# Mutating a helical minibinder against a Metallosphaera THUMP domain-containing protein

The starting design was a 76-residue helical minibinder, modelled against a THUMP domain-containing protein from Metallosphaera, possibly a single domain of it.

Target sequence: MDKFEQVRLLITTAPNKGNKCRTDVLNRLIPYDVEVRIEEPIKNVLLVYSKLPSVQCYGLVMSAPPACARKVYPVDQVTRAEYREIITSSLAMLQGKGGSVYVECILRSGNLDCRTLQMALGGYLRDKFKIDSKNFNLKLSINVLGEICTISLLRKDQEKVSVKSLS

Starting design: NELSEEERDRVAEEMYELFQRSPLGDPERIEQMSEKKLERHLQRLQRIHERARRSGSFEGVDEELEELEELAEEED

Predicted structure:
């Protein structure tokens, strides 16, 4: 787990654009963190390591998003890809919150059963939340990357690179 | 042959209640479980859920809950 310390963003890229997107994101962040590191553990999926908080990394990238970036997830938690760690971290992140939630599990690599995980989280959350994949105010996005997961608590469409900027 | 919206809602509600009746409904018991036991409980409940989503039936579920309790009490 120590090698995943300071993971702040997970970024998906257009096909075969991992190297270009890595360079673009690096250039956007390095003025604020000269030690920023970006790795591509899976083709077209980038992990951004930085001393800056996730929200700041997210804001800097999304203020001028690279053309090759498809989704940018601010990472709130990193866990091992194990049911207990993912469930425990997810429930803690949602403590004190309410409304409607969509639990999204994306298997990028590894053998974790996303459908089992989604069922389990739905079971624990139903007494405090409405579970709704269509009309939700919060999305819990779990990205499974082999031995680890990143977990992001998002508003609807927050991870999508917008074609409409503030104008 | 597919379940109606009302039947799907009933299955979801019954699955929530089943989850609460199982050892996984108690956070202290989850904290004490090995990862292997936790995974086995979750996979069993997911199989029940898939069967219920296809058929609307929770037949045999009381026996499965008893087996989950026995599994929760086994030494690793």
């Amino acid at each position: 787990m120590d090698k995943f310390e300071q993971v702040r963003l997970l970024i998906t890229t257009a096909p075969n654009k991992g190297n270009k997107c890595r360079t673009d994101v690096l250039n956007r962040l390095i003025p604020y963190d000269v030690e920023v590191r970006i790795e591509e553990p899976i083709k077209n999926v980038l992990l951004v390591y930085s001393k800056l908080p996730s929200v700041q990394c997210y804001g800097l990238v999304m203020s001028a998003p690279p053309a090759c970036a498809r989704k940018v997830y601010p990472v709130d938690q990193v866990t091992r890809a194990e049911y207990r760690e993912i469930i425990t971290s997810s429930l803690a992140m949602l403590q004190g919150k309410g409304g409607s939630v969509y639990v999204e599990c994306i298997l990028r690599s590894g053998n974790l059963d996303c459908r089992t995980l989604q069922m389990a989280l739905g079971g624990y959350l139903r007494d405090k939340f409405k579970i709704d994949s269509k009309n939700f105010n919060l999305k819990l996005s779990i990205n499974v990357l082999g031995e680890i997961c990143t977990i992001s608590l998002l508003r609807k469409d927050q991870e999508k690179v917008s074609v409409k900027s503030l104008s | 042959n597919e379940l109606s919206e009302e039947e799907r809602d009933r299955v979801a509600e019954e699955m929530y209640e089943l989850f609460q009746r199982s050892p996984l409904g108690d956070p202290e018991r989850i904290e004490q479980m090995s990862e292997k036991k936790l995974e086995r409980h979750l996979q069993r409940l997911q199989r029940i859920h898939e069967r219920a989503r296809r058929s609307g039936s929770f037949e045999g579920v009381d026996e499965e809950l008893e087996e989950l309790e026995e599994l929760a009490e086994e030494e690793d």

On binder helix 1, F19 lay against target M119, A120, G123 and Y124, Y16 covered G123 and R126, and E13 formed a salt bridge with R126. Binder helix 3 ran from E35, beside target E82 and Y83, to E50 and R53, beside target R115. Throughout, residues numbered above 76 belong to the target, and all mutations are in the binder.

The structures and binding effects described here were computed, and would need experiments to confirm them. Each mutant was made from, and compared with, the best design so far, called the template.

## 1. D9E and Y16I

This pair was predicted to be strongly deleterious, leaving no reliable placement for the binder. D9 had made no steady contact, whereas Y16 had covered target G123 and R126. Isoleucine may replace a flat ring poorly over a glycine, though the two mutations were not separated.

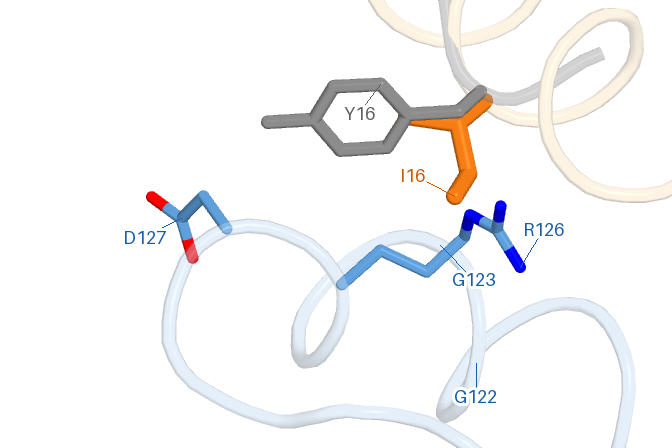
Y16I overlaid on the earlier pose near target G123 and R126, with the old side chain gray, the new one orange and target residues blue. Each close-up shows one of several predicted models, with close polar atoms joined by dashes; the text follows the consensus of the predictions, so the two can differ.

## 2. E35K

E35K was predicted to weaken binding greatly. E35 had hydrogen-bonded to the backbone of target Y83, despite the like charge of nearby E82, and with lysine the pose became uncertain. Lysine's side chain cannot accept a hydrogen bond, which may have mattered more than relieving repulsion.

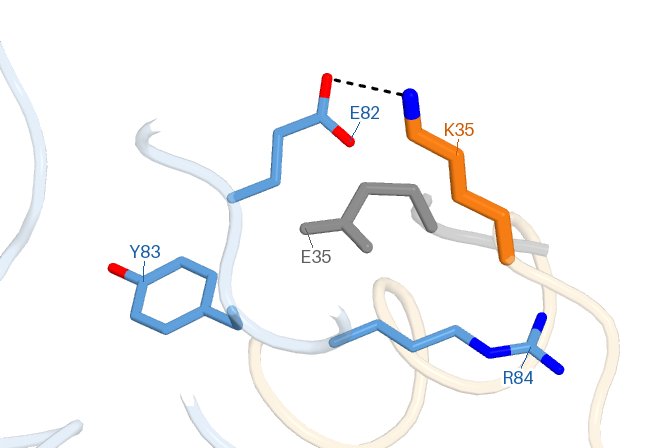
E35K beside target E82, Y83 and R84.

## 3. P27L and Q46Y

This mutant came out behind in the prediction. P27, in helix 2, had lacked a steady contact, while Q46, in helix 3, had rested on target R115 and T116. The mutant could not be placed with confidence, so contacts did not explain the loss.

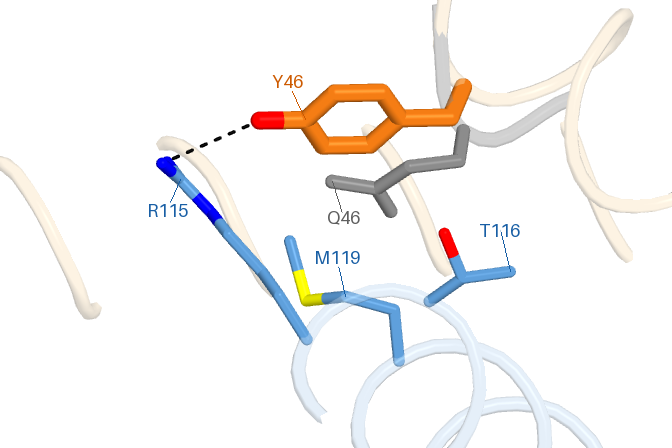
Q46Y near target R115, T116 and M119.

## 4. E35T and Q46F

These helix 3 mutations were computed to be highly unfavorable, and no dependable pose emerged. Threonine may be too short to reach the target Y83 backbone as E35 had, consistent with the E35K result. The ring replacing Q46 could also have contributed.

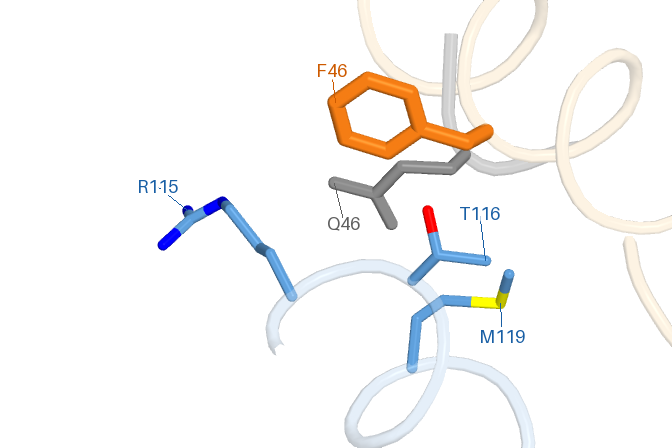
Q46F overlaid on the earlier pose, with target R115, T116 and M119.

## 5. E13Q, R44K and Q46Y

Together, these were predicted to impair binding severely. They removed the charge paired with target R126, altered a position with no steady contact, and enlarged the side chain facing R115 and T116. With the resulting pose uncertain, no one mutation could be blamed.

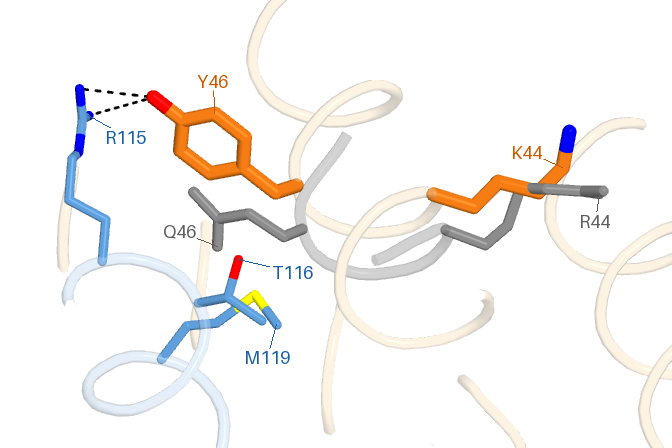
Q46Y and R44K, with target R115, T116 and M119.

## 6. A12D and Q20F

This helix 1 pair was predicted to be deleterious. A12 had made no lasting contact, and Q20 had only grazed target G123. Added charge or bulk may have disturbed the helix's seating, but there was no trustworthy pose to show it.

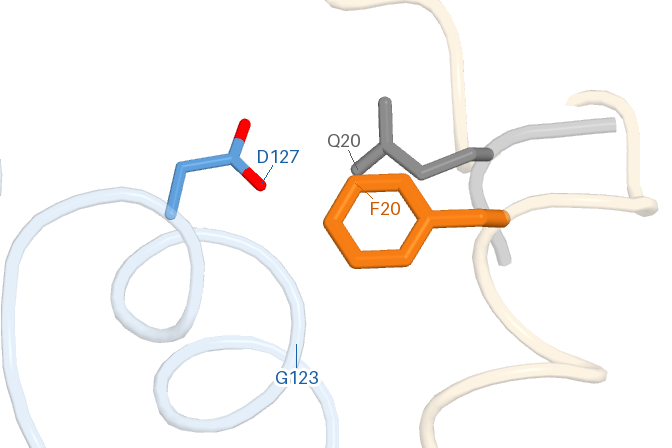
Q20F near target G123 and D127.

## 7. M15Q, H49I and R53I

This combination was predicted to improve binding and became the template. H49 had only brushed target M119, whereas I49 packed against it, a good match for methionine's nonpolar side chain. R53I removed a positive charge near target R115, though neither I53 nor Q15 made a steady contact. Elsewhere, binder E5 gained a salt bridge with K130 and a hydrogen bond to N135, while nearing the like charge of D132. Better packing and less repulsion were both plausible causes, and neither was isolated.

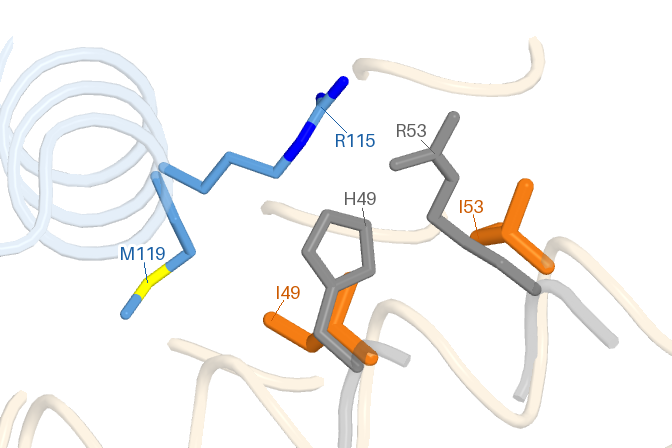
H49I and R53I, with target R115 and M119.

## 8. E13D and I49E

The pair came out far behind in the prediction, with no convincing pose. Aspartate shortened the side chain that had reached target R126, and glutamate put a charge where isoleucine had met M119. Burying a charge is costly, although either mutation could have been responsible.

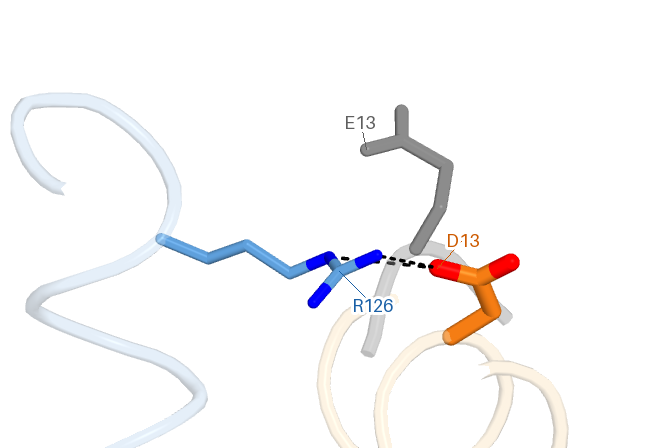
E13D beside target R126.

## 9. I30R

I30R was computed to be strongly unfavorable. This helix 2 residue had made a backbone hydrogen bond to target R84, and the mutant's placement was unresolved. Arginine keeps the same backbone, so its length or its positive charge near R84 was the likelier problem.

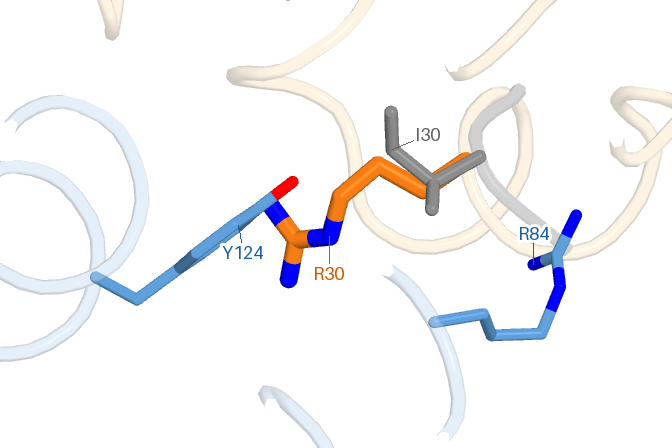
I30R overlaid on the earlier pose, near target R84 and Y124.

## 10. E35Y and E50L

These mutations were predicted to weaken binding. In the template, E35 had hydrogen-bonded to the backbone of target Y83 and R84 and formed a salt bridge with R84. Y35 kept only the packing against E82, while position 50 skimmed R115 before and after. The pose shifted, with binder E5 moving to K134. Losing the carboxylate at 35 was the likeliest cause, as it fitted the lysine and threonine mutants too.

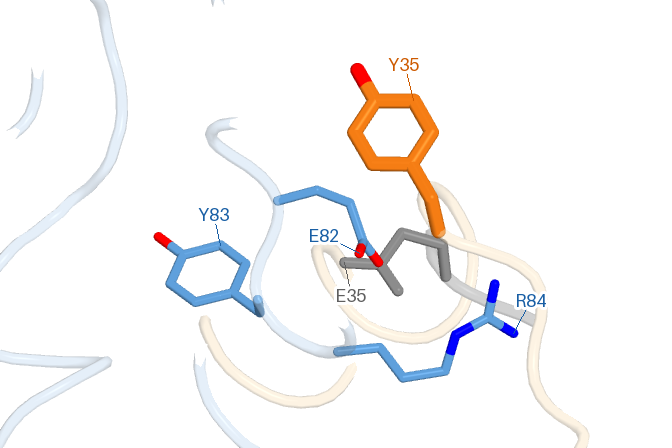
E35Y beside target E82, Y83 and R84.

## 11. D9E

Alone, D9E was predicted to be neutral, and it was not kept. In this template D9 formed a salt bridge with target R126 and lay against K130. The longer glutamate retained only the bridge, suggesting that the K130 packing mattered little.

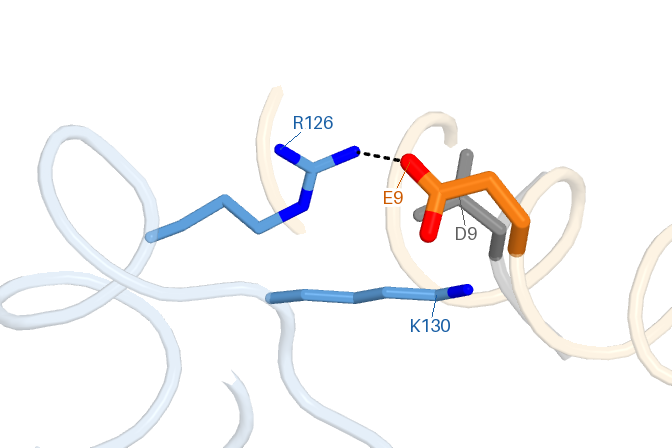
D9E with target R126 and K130.

## 12. L42M

L42M was predicted to impair binding sharply. L42, in helix 3, had sat against target Y83, and the mutant had no well-defined binding mode. Both side chains are hydrophobic, so this spot probably depended on leucine's branched, less flexible shape.

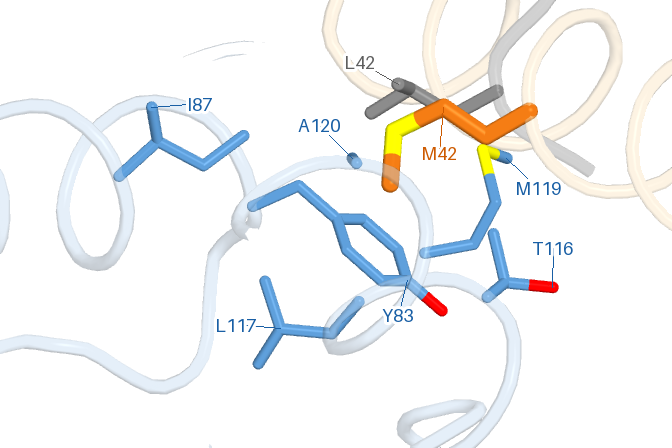
L42M among target Y83, I87, T116 and A120.

## 13. Q46F

Q46F came out level in the prediction, leaving the template unchanged. Phenylalanine touched target R115, T116 and M119, just as glutamine had. Binder E5 switched to K134 and D9 gained a hydrogen bond to S133. There was apparently room for a ring, without a net benefit.

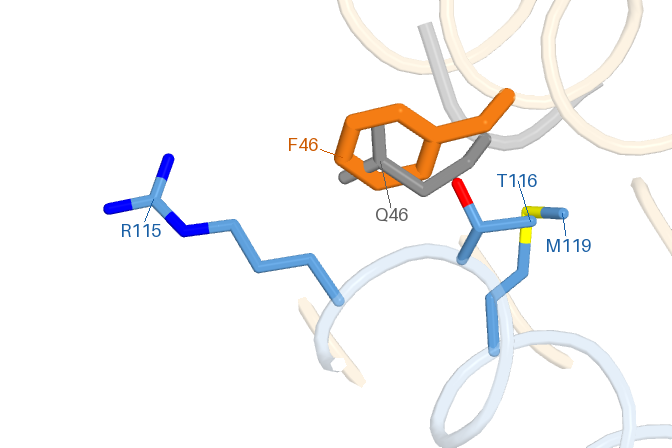
Q46F with target R115, T116 and M119.

## 14. E13Q and P27L

This pair was computed to be favorable and was carried forward. Unlike proline, L27 reached target L91 and Y124, both good partners for a nonpolar side chain. Q13 exchanged the R126 salt bridge for a hydrogen bond to the I131 backbone, while binder Y16 gained contact with M119 and E5 moved to K134. The added hydrophobic packing may have helped, but neither mutation was tested alone.

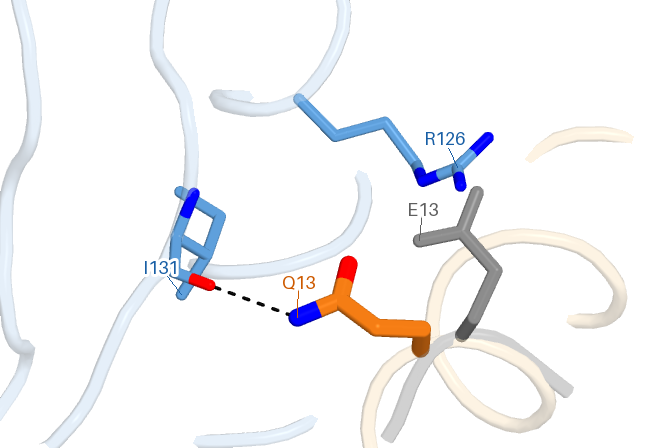
E13Q near target R126 and I131, with the old binder overlaid on the new pose.

## 15. Q46Y

Q46Y was predicted to strengthen binding and joined the template. Q46 had by now been touching only target T116 and M119, and tyrosine added R115, plausibly because rings pack well against arginine. Binder E5 returned to K130 and N135, and Q13 lost its bond to I131. The contrast with neutral Q46F could reflect the hydroxyl or the changed template. Q46Y had also appeared in mutants 3 and 5, so its value probably depended on the accompanying residues.

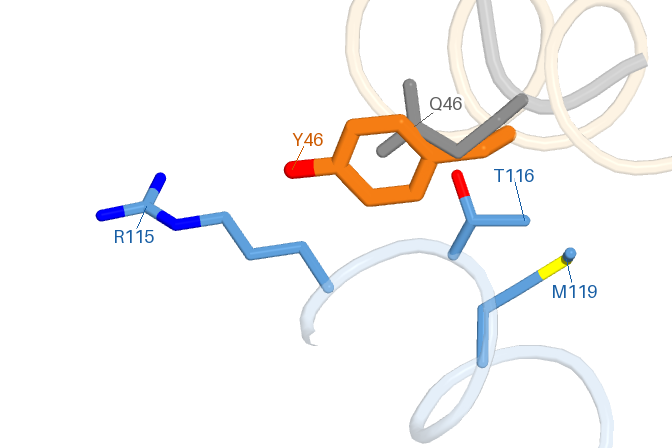
Q46Y with target R115, T116 and M119.

## 16. D9E and G25A

The two were predicted to be neutral together and were not retained. E9 again held the salt bridge with target R126 without packing against K130. Loop position 25 only grazed Y124 with either residue, and binder F19 lost contact with A120 at no evident net cost.

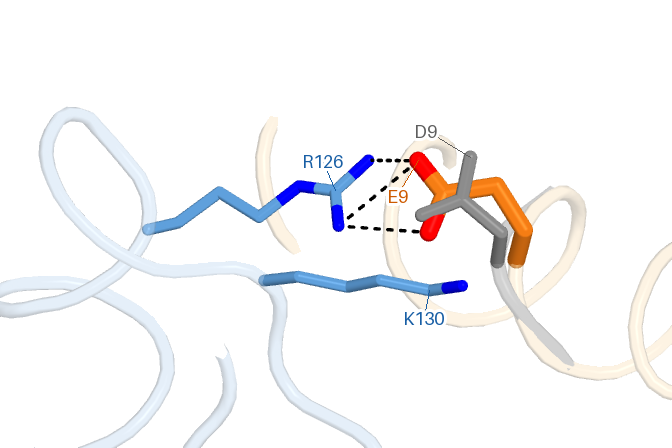
D9E near target R126 and K130.

## 17. D9E and Q15E

This mutant was computed to be unfavorable. E9 behaved as before, position 15 made no steady contact either way, and binder E5 lost its hydrogen bond to target N135. The neutral D9E results pointed toward Q15E, perhaps through extra charge on an acidic helix, but the contacts did not settle it.

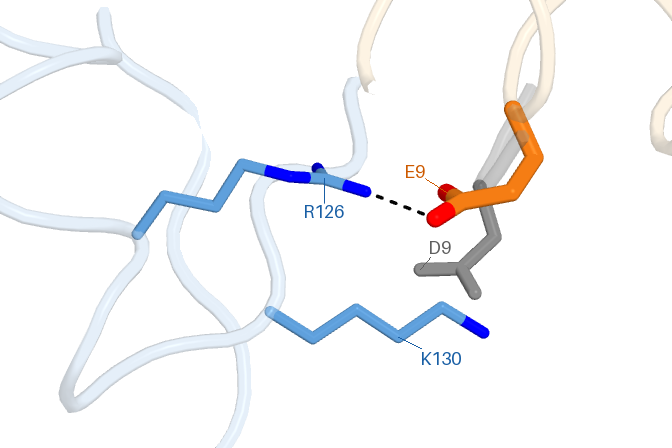
D9E beside target R126 and K130.

## The final design and what the target wants

The best design was mutant 15, carrying E13Q, M15Q, P27L, Q46Y, H49I and R53I. It came out far ahead of the start in the prediction, with a confidently modelled interface.

Final design: NELSEEERDRVAQEQYELFQRSPLGDLERIEQMSEKKLERHLQRLYRIIERAIRSGSFEGVDEELEELEELAEEED

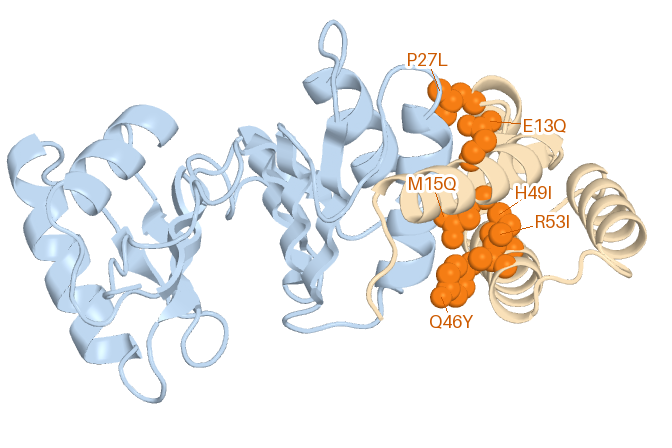
The final complex, with the target pale blue, the binder pale orange and side chains that differ from the start as orange spheres.

The predictions favored nonpolar and aromatic cover along the target helix from R115 to R126: binder Y16 and F19 over G123, L45 and I49 on M119, and Y46 across R115, T116 and M119. They also favored leucine at 42 against target Y83, and designs with leucine at 27 against L91 and Y124. Among polar positions, glutamate at 35 had the clearest support, engaging the target backbone and R84. Either acid at 9 could pair with R126, while position 13 did not need a charge.

The predictions disfavored lysine at 35, arginine at 30 and even the conservative methionine at 42. Less certainly, because these came in combinations, they argued against removing the ring at 16, placing acids at 15 or 49, or keeping a positive charge at 53 near target R115.